# Fitting a nanobody to a carboxymuconolactone decarboxylase family protein

A surface rich in charged side chains is hard to grip, because every polar group that a binder pulls out of water needs a new partner. This site, on a carboxymuconolactone decarboxylase family protein from Rhodospirillales, posed that problem: its helices and loops mixed acidic and basic residues with only a few nonpolar ones.

Target sequence: MHGKLPETPELAAIRARETTIGVPLDYQRDMAEASPGSALRLQEIGRLVRENQSVPEPVAMMAALGATTAEDCGDCVQIYVNLALKAGVDKAMVKAALEHRYSDLPTDLKLGFCFGRTVSENDPMLLEKGQALEARFGRKALVDLALVVALARFYPTVKRALGHSRTCAEAKVKI

Starting nanobody (VHH) sequence: EVQLVESGGGLVQAGGSLRLSCVASGIIPSDDNMAWYRQPPGNERDWVATIFDDSIYYADSVKGRFTVSRDNAKNTLYLQMNSLEPEDTATYYCWDGDPTIWGQGTLVTVSS

Co-folded model of the target and the binder:
Amino acid sequence: MHGKLPETPELAAIRARETTIGVPLDYQRDMAEASPGSALRLQEIGRLVRENQSVPEPVAMMAALGATTAEDCGDCVQIYVNLALKAGVDKAMVKAALEHRYSDLPTDLKLGFCFGRTVSENDPMLLEKGQALEARFGRKALVDLALVVALARFYPTVKRALGHSRTCAEAKVKI
Amino acid sequence: EVQLVESGGGLVQAGGSLRLSCVASGIIPSDDNMAWYRQPPGNERDWVATIFDDSIYYADSVKGRFTVSRDNAKNTLYLQMNSLEPEDTATYYCWDGDPTIWGQGTLVTVSS
């Protein structure tokens, strides 16, 4: 947002989200310019999913990170790296997850990450990973986390549809 | 279903300490998942800490300064806050797994 005009609700929400995630949301600013109502709906969907969580925050962020690694969207992966770190996940654990060194992860974080990855990849092991997560955190947590996984993939899909994703590259881990 | 009452907030100088309490009345869900959140003025509600069974998780910004504990016999969740900074100024909420039931919260103001 620039100039003398008051900040609109959708732009204010984008700014607050950028502060939290540490990554610019240029595609959402383009959405707000062309269709402010759609930008608000996208933001509201994200808020509703985030405010309906019954797993520990670091577990949810690791599930989102796992889900995002199946997407060719470096900025999307960086967002969940930043959020996992903000949720107190050690840098070494984030790196281990991205390098597929799952034995280096504490059990709860591994459950989250592997659930997100296997669901996003439609991996044959997804039922087993879901059952393990449910045994640890309960059925409500499994349901809530399914929405977190879906949300993590929702943004890359919107970005691609709007021409904001040009290349397929793994994000470099910035710790 | 469950009523959550936060208390213990107030005005404190930077470097000071406060202990927040959250007393739950009614039936607490059996999965033993309770958490602290905070909402700084004009910002999004942020996760602070969660206790789930014997596991305790902290946001990076509060690790080493805040300690969560609970007394299941009293249905009480505690947040001990040490080395407070102005950035800790927020309304603090406890949460019991139901996002539609937030209490009034307790205001913590940390002055420099």
């Amino acid at each position: 947002m620039h100039g003398k005009l008051p900040e609109t609700p959708e732009l204010a929400a984008i700014r607050a989200r950028e502060t939290t995630i540490g990554v610019p949301l240029d595609y959402q600013r383009d959405m707000a310019e062309a269709s402010p109502g759609s930008a608000l709906r996208l933001q509201e969907i994200g808020r509703l999913v985030r405010e309906n969580q019954s797993v520990p925050e670091p577990v949810a962020m690791m599930a989102a990170l796992g889900a995002t690694t199946a997407e060719d969207c470096g900025d999307c992966v960086q967002i969940y790296v930043n959020l996992a770190l903000k949720a107190g996940v050690d840098k070494a654990m984030v790196k281990a997850a991205l390098e597929h060194r799952y034995s280096d992860l504490p059990t709860d974080l591994k459950l989250g990450f592997c659930f997100g990855r296997t669901v996003s990849e439609n991996d044959p092991m997804l039922l087993e990973k879901g059952q393990a997560l449910e045994a640890r955190f309960g059925r409500k947590a499994l349901v809530d986390l399914a929405l977190v996984v879906a949300l993590a993939r929702f943004y890359p899909t919107v970005k691609r549809a709007l021409g904001h994703s040009r290349t397929c590259a793994e994000a470099k881990v910035k710790i | 279903e469950v009523q959550l009452v936060e208390s213990g907030g107030g005005l404190v100088q930077a470097g000071g300490s406060l202990r927040l309490s959250c007393v739950a009345s009614g039936i607490i869900p059996s999965d033993d998942n309770m958490a602290w959140y905070r909402q700084p003025p004009g910002n999004e509600r942020d996760w602070v800490a969660t206790i789930f069974d014997d596991s305790i998780y902290y946001a990076d910004s509060v690790k080493g300064r805040f300690t969560v504990s609970r007394d299941n016999a009293k249905n009480t969740l505690y947040l001990q806050m040490n080395s407070l900074e102005p950035e800790d100024t927020a309304t603090y909420y406890c949460w019991d797994g139901d996002p539609t039931i937030w209490g009034q919260g307790t205001l913590v103001t940390v002055s420099s």

All structures and binding effects described here came from computational prediction, not from laboratory tests. Residues are numbered sequentially along each chain, not by an antibody scheme.

## CDR1, beside the interface

Round 1 made the mutation D32->N at a binder position with no steady contact with the target. If edited this way, the nanobody was predicted to bind more strongly, and N32 was carried forward. The asparagine found no lasting partner either, so direct contacts did not explain the gain. Removing a negative charge may have altered the loop's shape or its electrostatics.

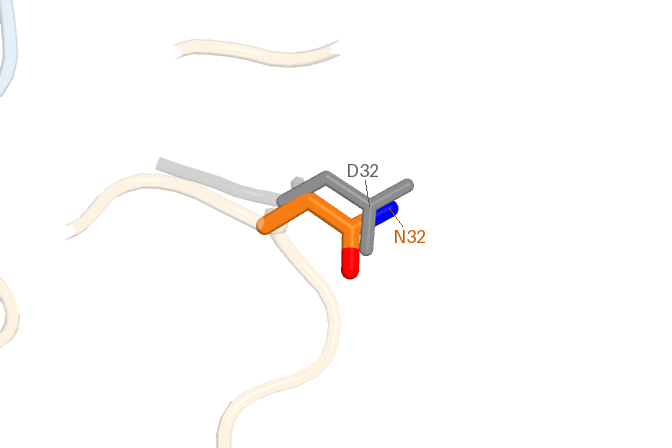
D32->N, with no target residue near enough to draw; close-ups show the old side chain in gray, the new one in orange and any target residues in blue. Throughout, dashed lines are the polar contacts of just the one model drawn; the text counts only contacts that most of the models share.

## CDR2 and its neighbors around the target's prolines

Round 2 tried T50->N + Y57->L + A59->G. The binder's T50 had rested on target P56, while Y57 had lain against target P56 and P58 and hydrogen-bonded to D108. Binder A59 had only grazed target K86 and A87. Were the binder to take on these mutations, the predicted result would be a large loss of binding. The variant could not be placed reliably on the target. Poorer cover for the prolines was a plausible cause, though no single mutation could be blamed.

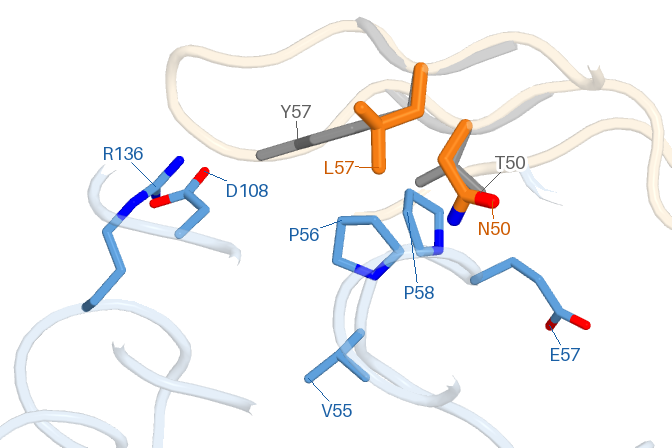
Y57->L and T50->N laid onto the earlier design's pose, with target V55, P56, E57, P58, D108 and R136.

Round 3 made F52->I alone, replacing a ring that had packed against target P56 and F137. In the best design so far, this mutation seemed highly unfavorable to modelled binding. No trustworthy arrangement of the complex emerged. Isoleucine is also hydrophobic, so the likely loss was the flat aromatic face, which suits packing against proline and phenylalanine rings.

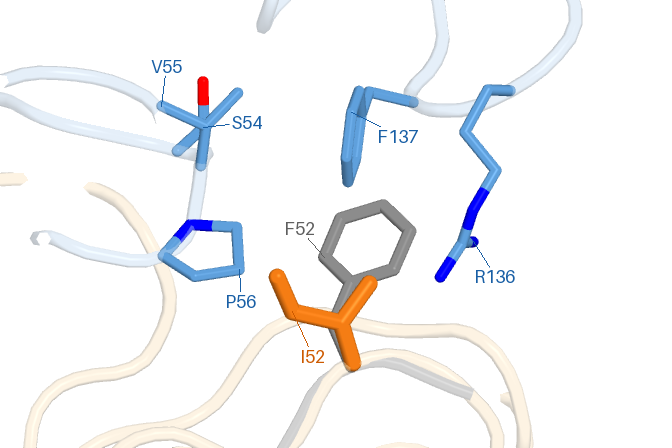
F52->I laid onto the earlier pose, with target S54, V55, P56, R136 and F137.

Round 4 combined N33->D + Y57->R + A59->V. Binder N33 had hydrogen-bonded to the backbone of target S54, Y57 had spanned the target's prolines and D108, and A59 had brushed target K86 and A87. If so edited, the binder was expected to bind far less strongly. Its position became uncertain. Putting charges where neutral groups had met the target may have been costly, but the mutations were not separated.

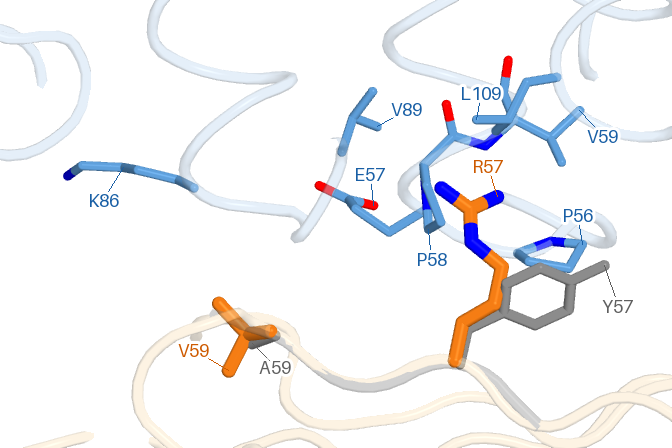
Y57->R and A59->V laid onto the earlier pose, with target P56, E57, P58, V59, K86, V89 and L109.

Round 5 introduced Y57->L + A59->E + P99->Y. Besides the tyrosine on the target's prolines and the alanine near target K86, this replaced a CDR3 proline that had leaned on target N52. Were these mutations adopted, computed binding would fall sharply. The new contacts could not be read with confidence. As in round 2, leucine offered neither an aromatic ring nor a hydroxyl for target D108, which may have contributed.

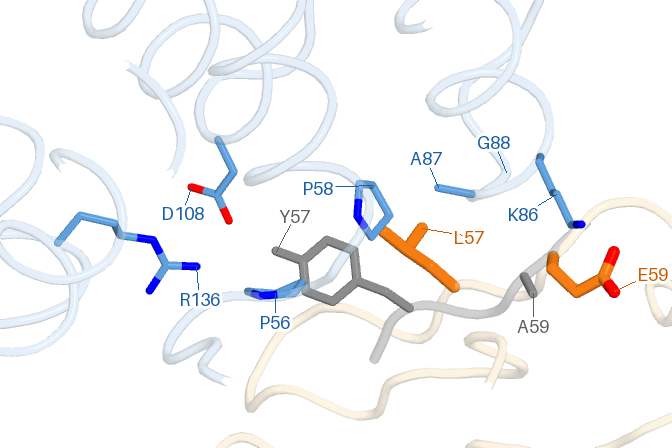
Y57->L and A59->E, with target P56, P58, K86, A87, G88, D108 and R136.

Round 6 tested N32->S + F52->N + D53->G. Binder N32 had lacked a steady partner, F52 had sat on target P56 and F137, and D53 had formed a salt bridge with target R136. The set appeared strongly unfavorable to predicted binding. It gave no dependable pose, perhaps because it gave up nonpolar packing and a charge pair together.

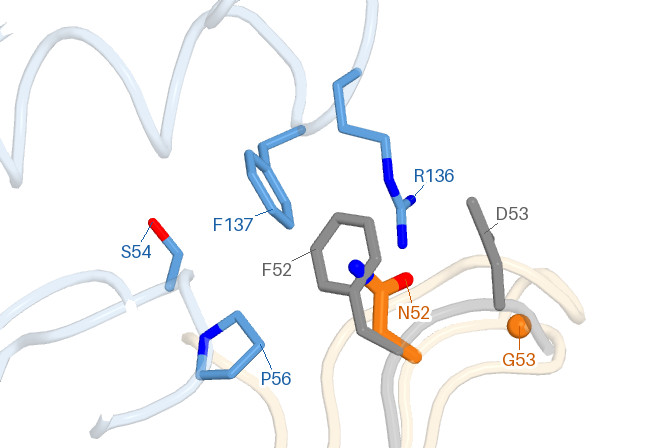
F52->N and D53->G laid onto the earlier pose, with target S54, P56, R136 and F137.

## CDR1 and CDR2 along the target's S54 loop

Round 7 made M34->L, at a CDR1 residue that had made no persistent contact with the target. If given this mutation, the binder was predicted to bind about as strongly, so methionine stayed. Leucine did not engage the target either. Elsewhere, binder N33 gained packing on target S54, binder W95 shifted from target Q53 to E51, and binder R45 lost its salt bridge to target E51. These changes may have roughly cancelled.

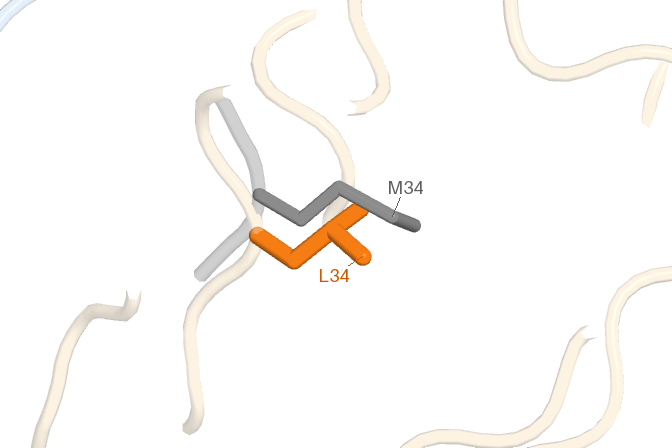
M34->L, with no target residue close enough to be drawn.

Round 8 brought N33->Q + F52->W + S55->H. The binder's asparagine had bonded to the backbone of target S54, its phenylalanine had touched target P56 and F137, and its serine had hydrogen-bonded to target R136. Were the binder to carry all three, the modelled result would be much weaker binding. No convincing complex formed in the prediction. Each replacement was larger than the original, so crowding was one possible explanation.

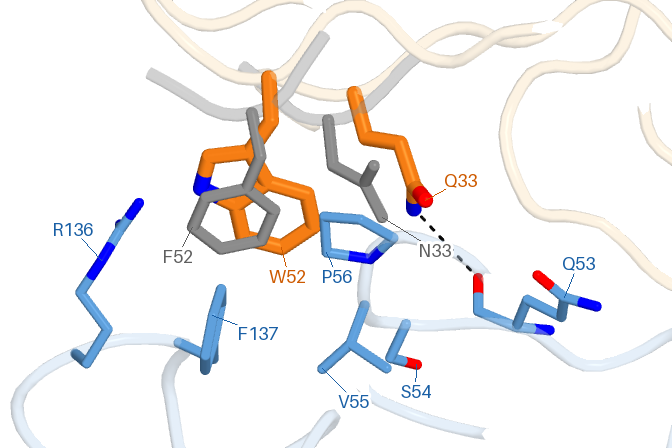
F52->W and N33->Q, with target Q53, S54, V55, P56, R136 and F137.

Round 9 applied F52->V to the ring lying on target P56 and F137. Valine seemed unfavorable to predicted binding and was not kept. It still reached both target residues, which suggested that touching the same partners was not enough: a small branched side chain probably covered them less well than a ring.

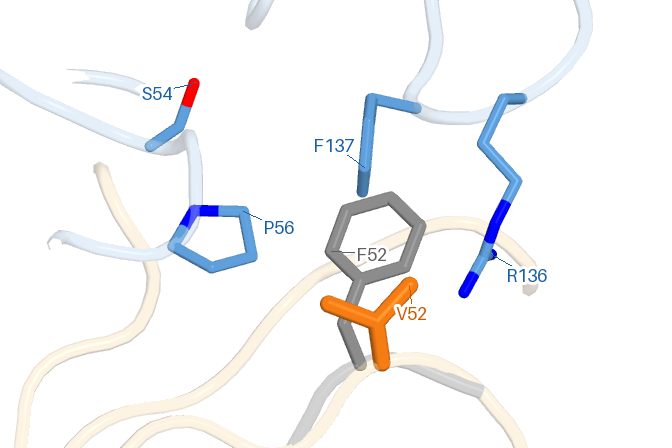
F52->V, with target S54, P56, R136 and F137.

Round 10 tried F52->L at the same contact with target P56 and F137. If edited to leucine, the binder was expected to hold the target far more weakly. It had no reliable placement. Leucine and isoleucine both fared worse than the smaller valine, so lost volume could not be the whole explanation. Shape probably mattered, although the contacts did not reveal why valine suffered least.

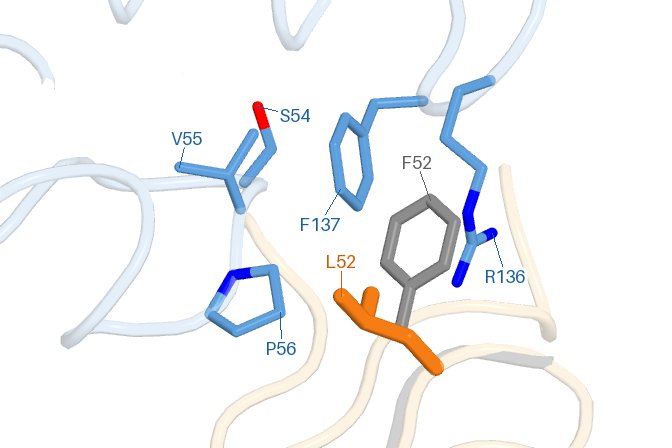
F52->L laid onto the earlier pose, with target S54, V55, P56, R136 and F137.

Round 11 combined T50->I + F52->N + Y58->F. Binder T50 and F52 had shared target P56, with F52 also meeting target F137, while binder Y58 had skimmed target A87 and G88. Were these mutations made, the computed result would be a severe loss of binding. The pose was again unresolved. Given the single mutations at binder position 52, losing that ring was a reasonable suspect, but the other two changes were not cleared.

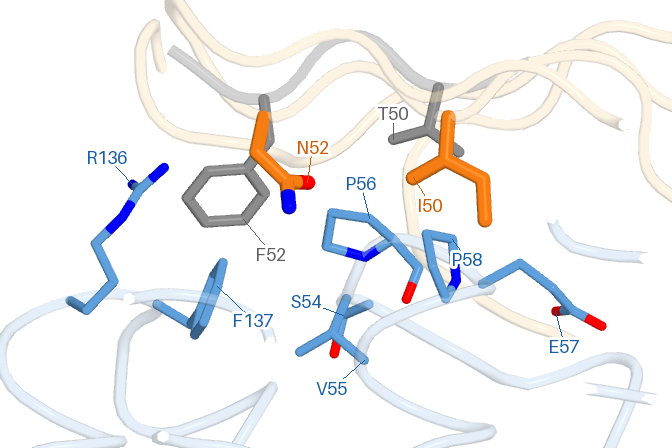
F52->N and T50->I laid onto the earlier pose, with target S54, V55, P56, E57, P58, R136 and F137.

Round 12 made N33->G, removing the side chain that had hydrogen-bonded to the backbone of target S54. Placed in the best design so far, glycine appeared very unfavorable to modelled binding. No new contacts could be assigned with confidence. The amide had probably helped to align CDR1 with the target loop, and glycine may also have made CDR1 more flexible.

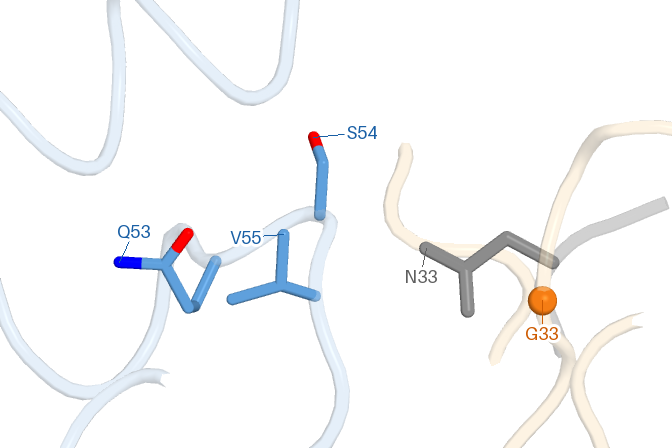
N33->G, with target Q53, S54 and V55.

Round 13 isolated Y57->R, replacing the tyrosine that had covered target P56 and P58 and bonded to D108. If it received this mutation alone, the binder was predicted to bind much less strongly. Its orientation was left in doubt. Arginine could in principle pair with target D108, but that apparently did not make up for a ring on the prolines and a well-placed hydroxyl.

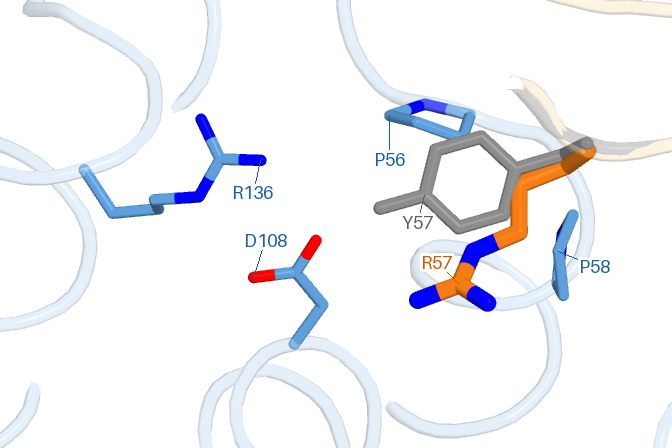
Y57->R laid onto the earlier pose, with target P56, P58, D108 and R136.

## CDR3 near target N52

Round 14 introduced D98->T + P99->R + T100->S into the best design so far, which still carried only D32->N. Binder P99 had packed against target N52, while D98 and T100 had lacked steady partners. Were the binder to take on this set, the predicted result would be a large improvement in binding, and all three mutations were carried forward.

The new S100 hydrogen-bonded to target N52 and K140, whereas T98 and R99 only brushed that lysine. Farther away, binder N33 gained packing on target S54 and V55 and a hydrogen bond to the V55 backbone. The binder also gave up contacts: R45 with target E51, S55 with target R136, and the packing of W95 on target Q53. A reshaped CDR3 may have seated the nanobody better along the target loop, but no one mutation could claim the credit.

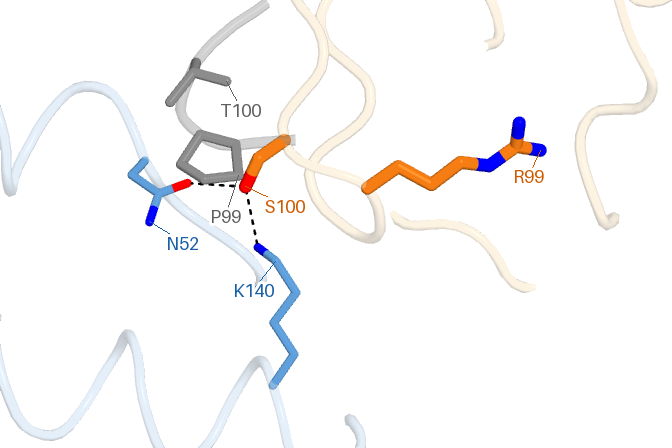
T100->S and P99->R, with the old binder laid onto the new pose beside target N52 and K140.

## The end of CDR2 near target K86

Round 15 made A59->G, where the binder's alanine had lightly touched target K86 and A87. The mutation seemed inconsequential for predicted binding, and alanine was retained. Glycine kept the same faint contacts, while binder D46 gained a salt bridge to target K86 and binder W95 regained packing on target Q53. The methyl group apparently mattered little. This hinted that the loss in round 2 came from the other mutations, although the background had since changed.

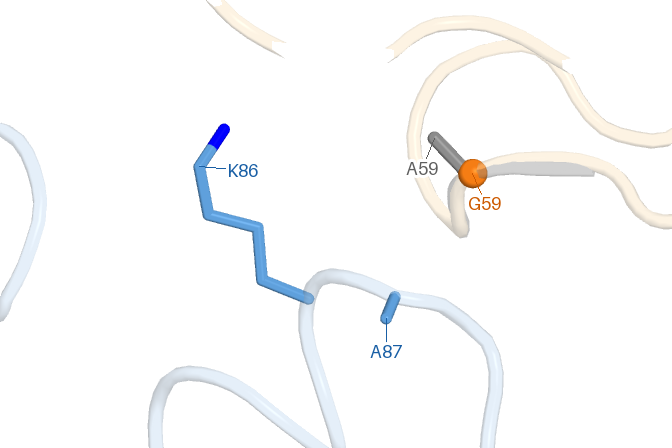
A59->G, with target K86 and A87.

## The interface as a whole

The best design overall came from round 14 and carried D32->N + D98->T + P99->R + T100->S. It was predicted to bind far better than the starting nanobody, with a confidently modelled interface.

Final sequence: EVQLVESGGGLVQAGGSLRLSCVASGIIPSDNNMAWYRQPPGNERDWVATIFDDSIYYADSVKGRFTVSRDNAKNTLYLQMNSLEPEDTATYYCWDGTRSIWGQGTLVTVSS

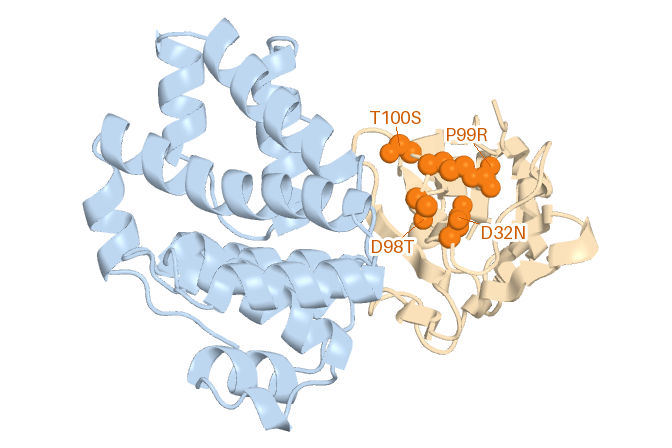
The whole final complex, with the target in pale blue, the binder in pale orange and the side chains that differ from the start as orange spheres.

The predictions favored aromatic CDR2 side chains flanked by compact polar ones. The clearest cases were binder F52, which in the final complex packed on target R136 and F137; binder Y57, which covered target P56 and P58 and bonded to D108; and binder N33, whose amide met the backbone of target S54 and V55. They also favored neutral asparagine over aspartate at binder position 32, and the CDR3 combination of T98, R99 and S100, with the serine reaching target N52 and K140.

Other contacts completed the modelled interface but were never tested singly. Binder T50 rested on target P56, and binder D53 paired with target R136. In CDR3, W95 met target N52 and Q53, and the G97 backbone bonded to target S54 and K140. The framework added salt bridges from E44 to target R17 and R50, packing of W47 on target E57, P58 and A87, and hydrogen bonds from D60, K63 and W102 to the backbone of target K86, G88 and E51, respectively.

On the binder, the predictions argued against aliphatic replacements for F52, arginine at 57 and glycine at 33, and no combination that altered any of these positions held up. They favored preserving that core and varying the loop residues around it that were only loosely engaged.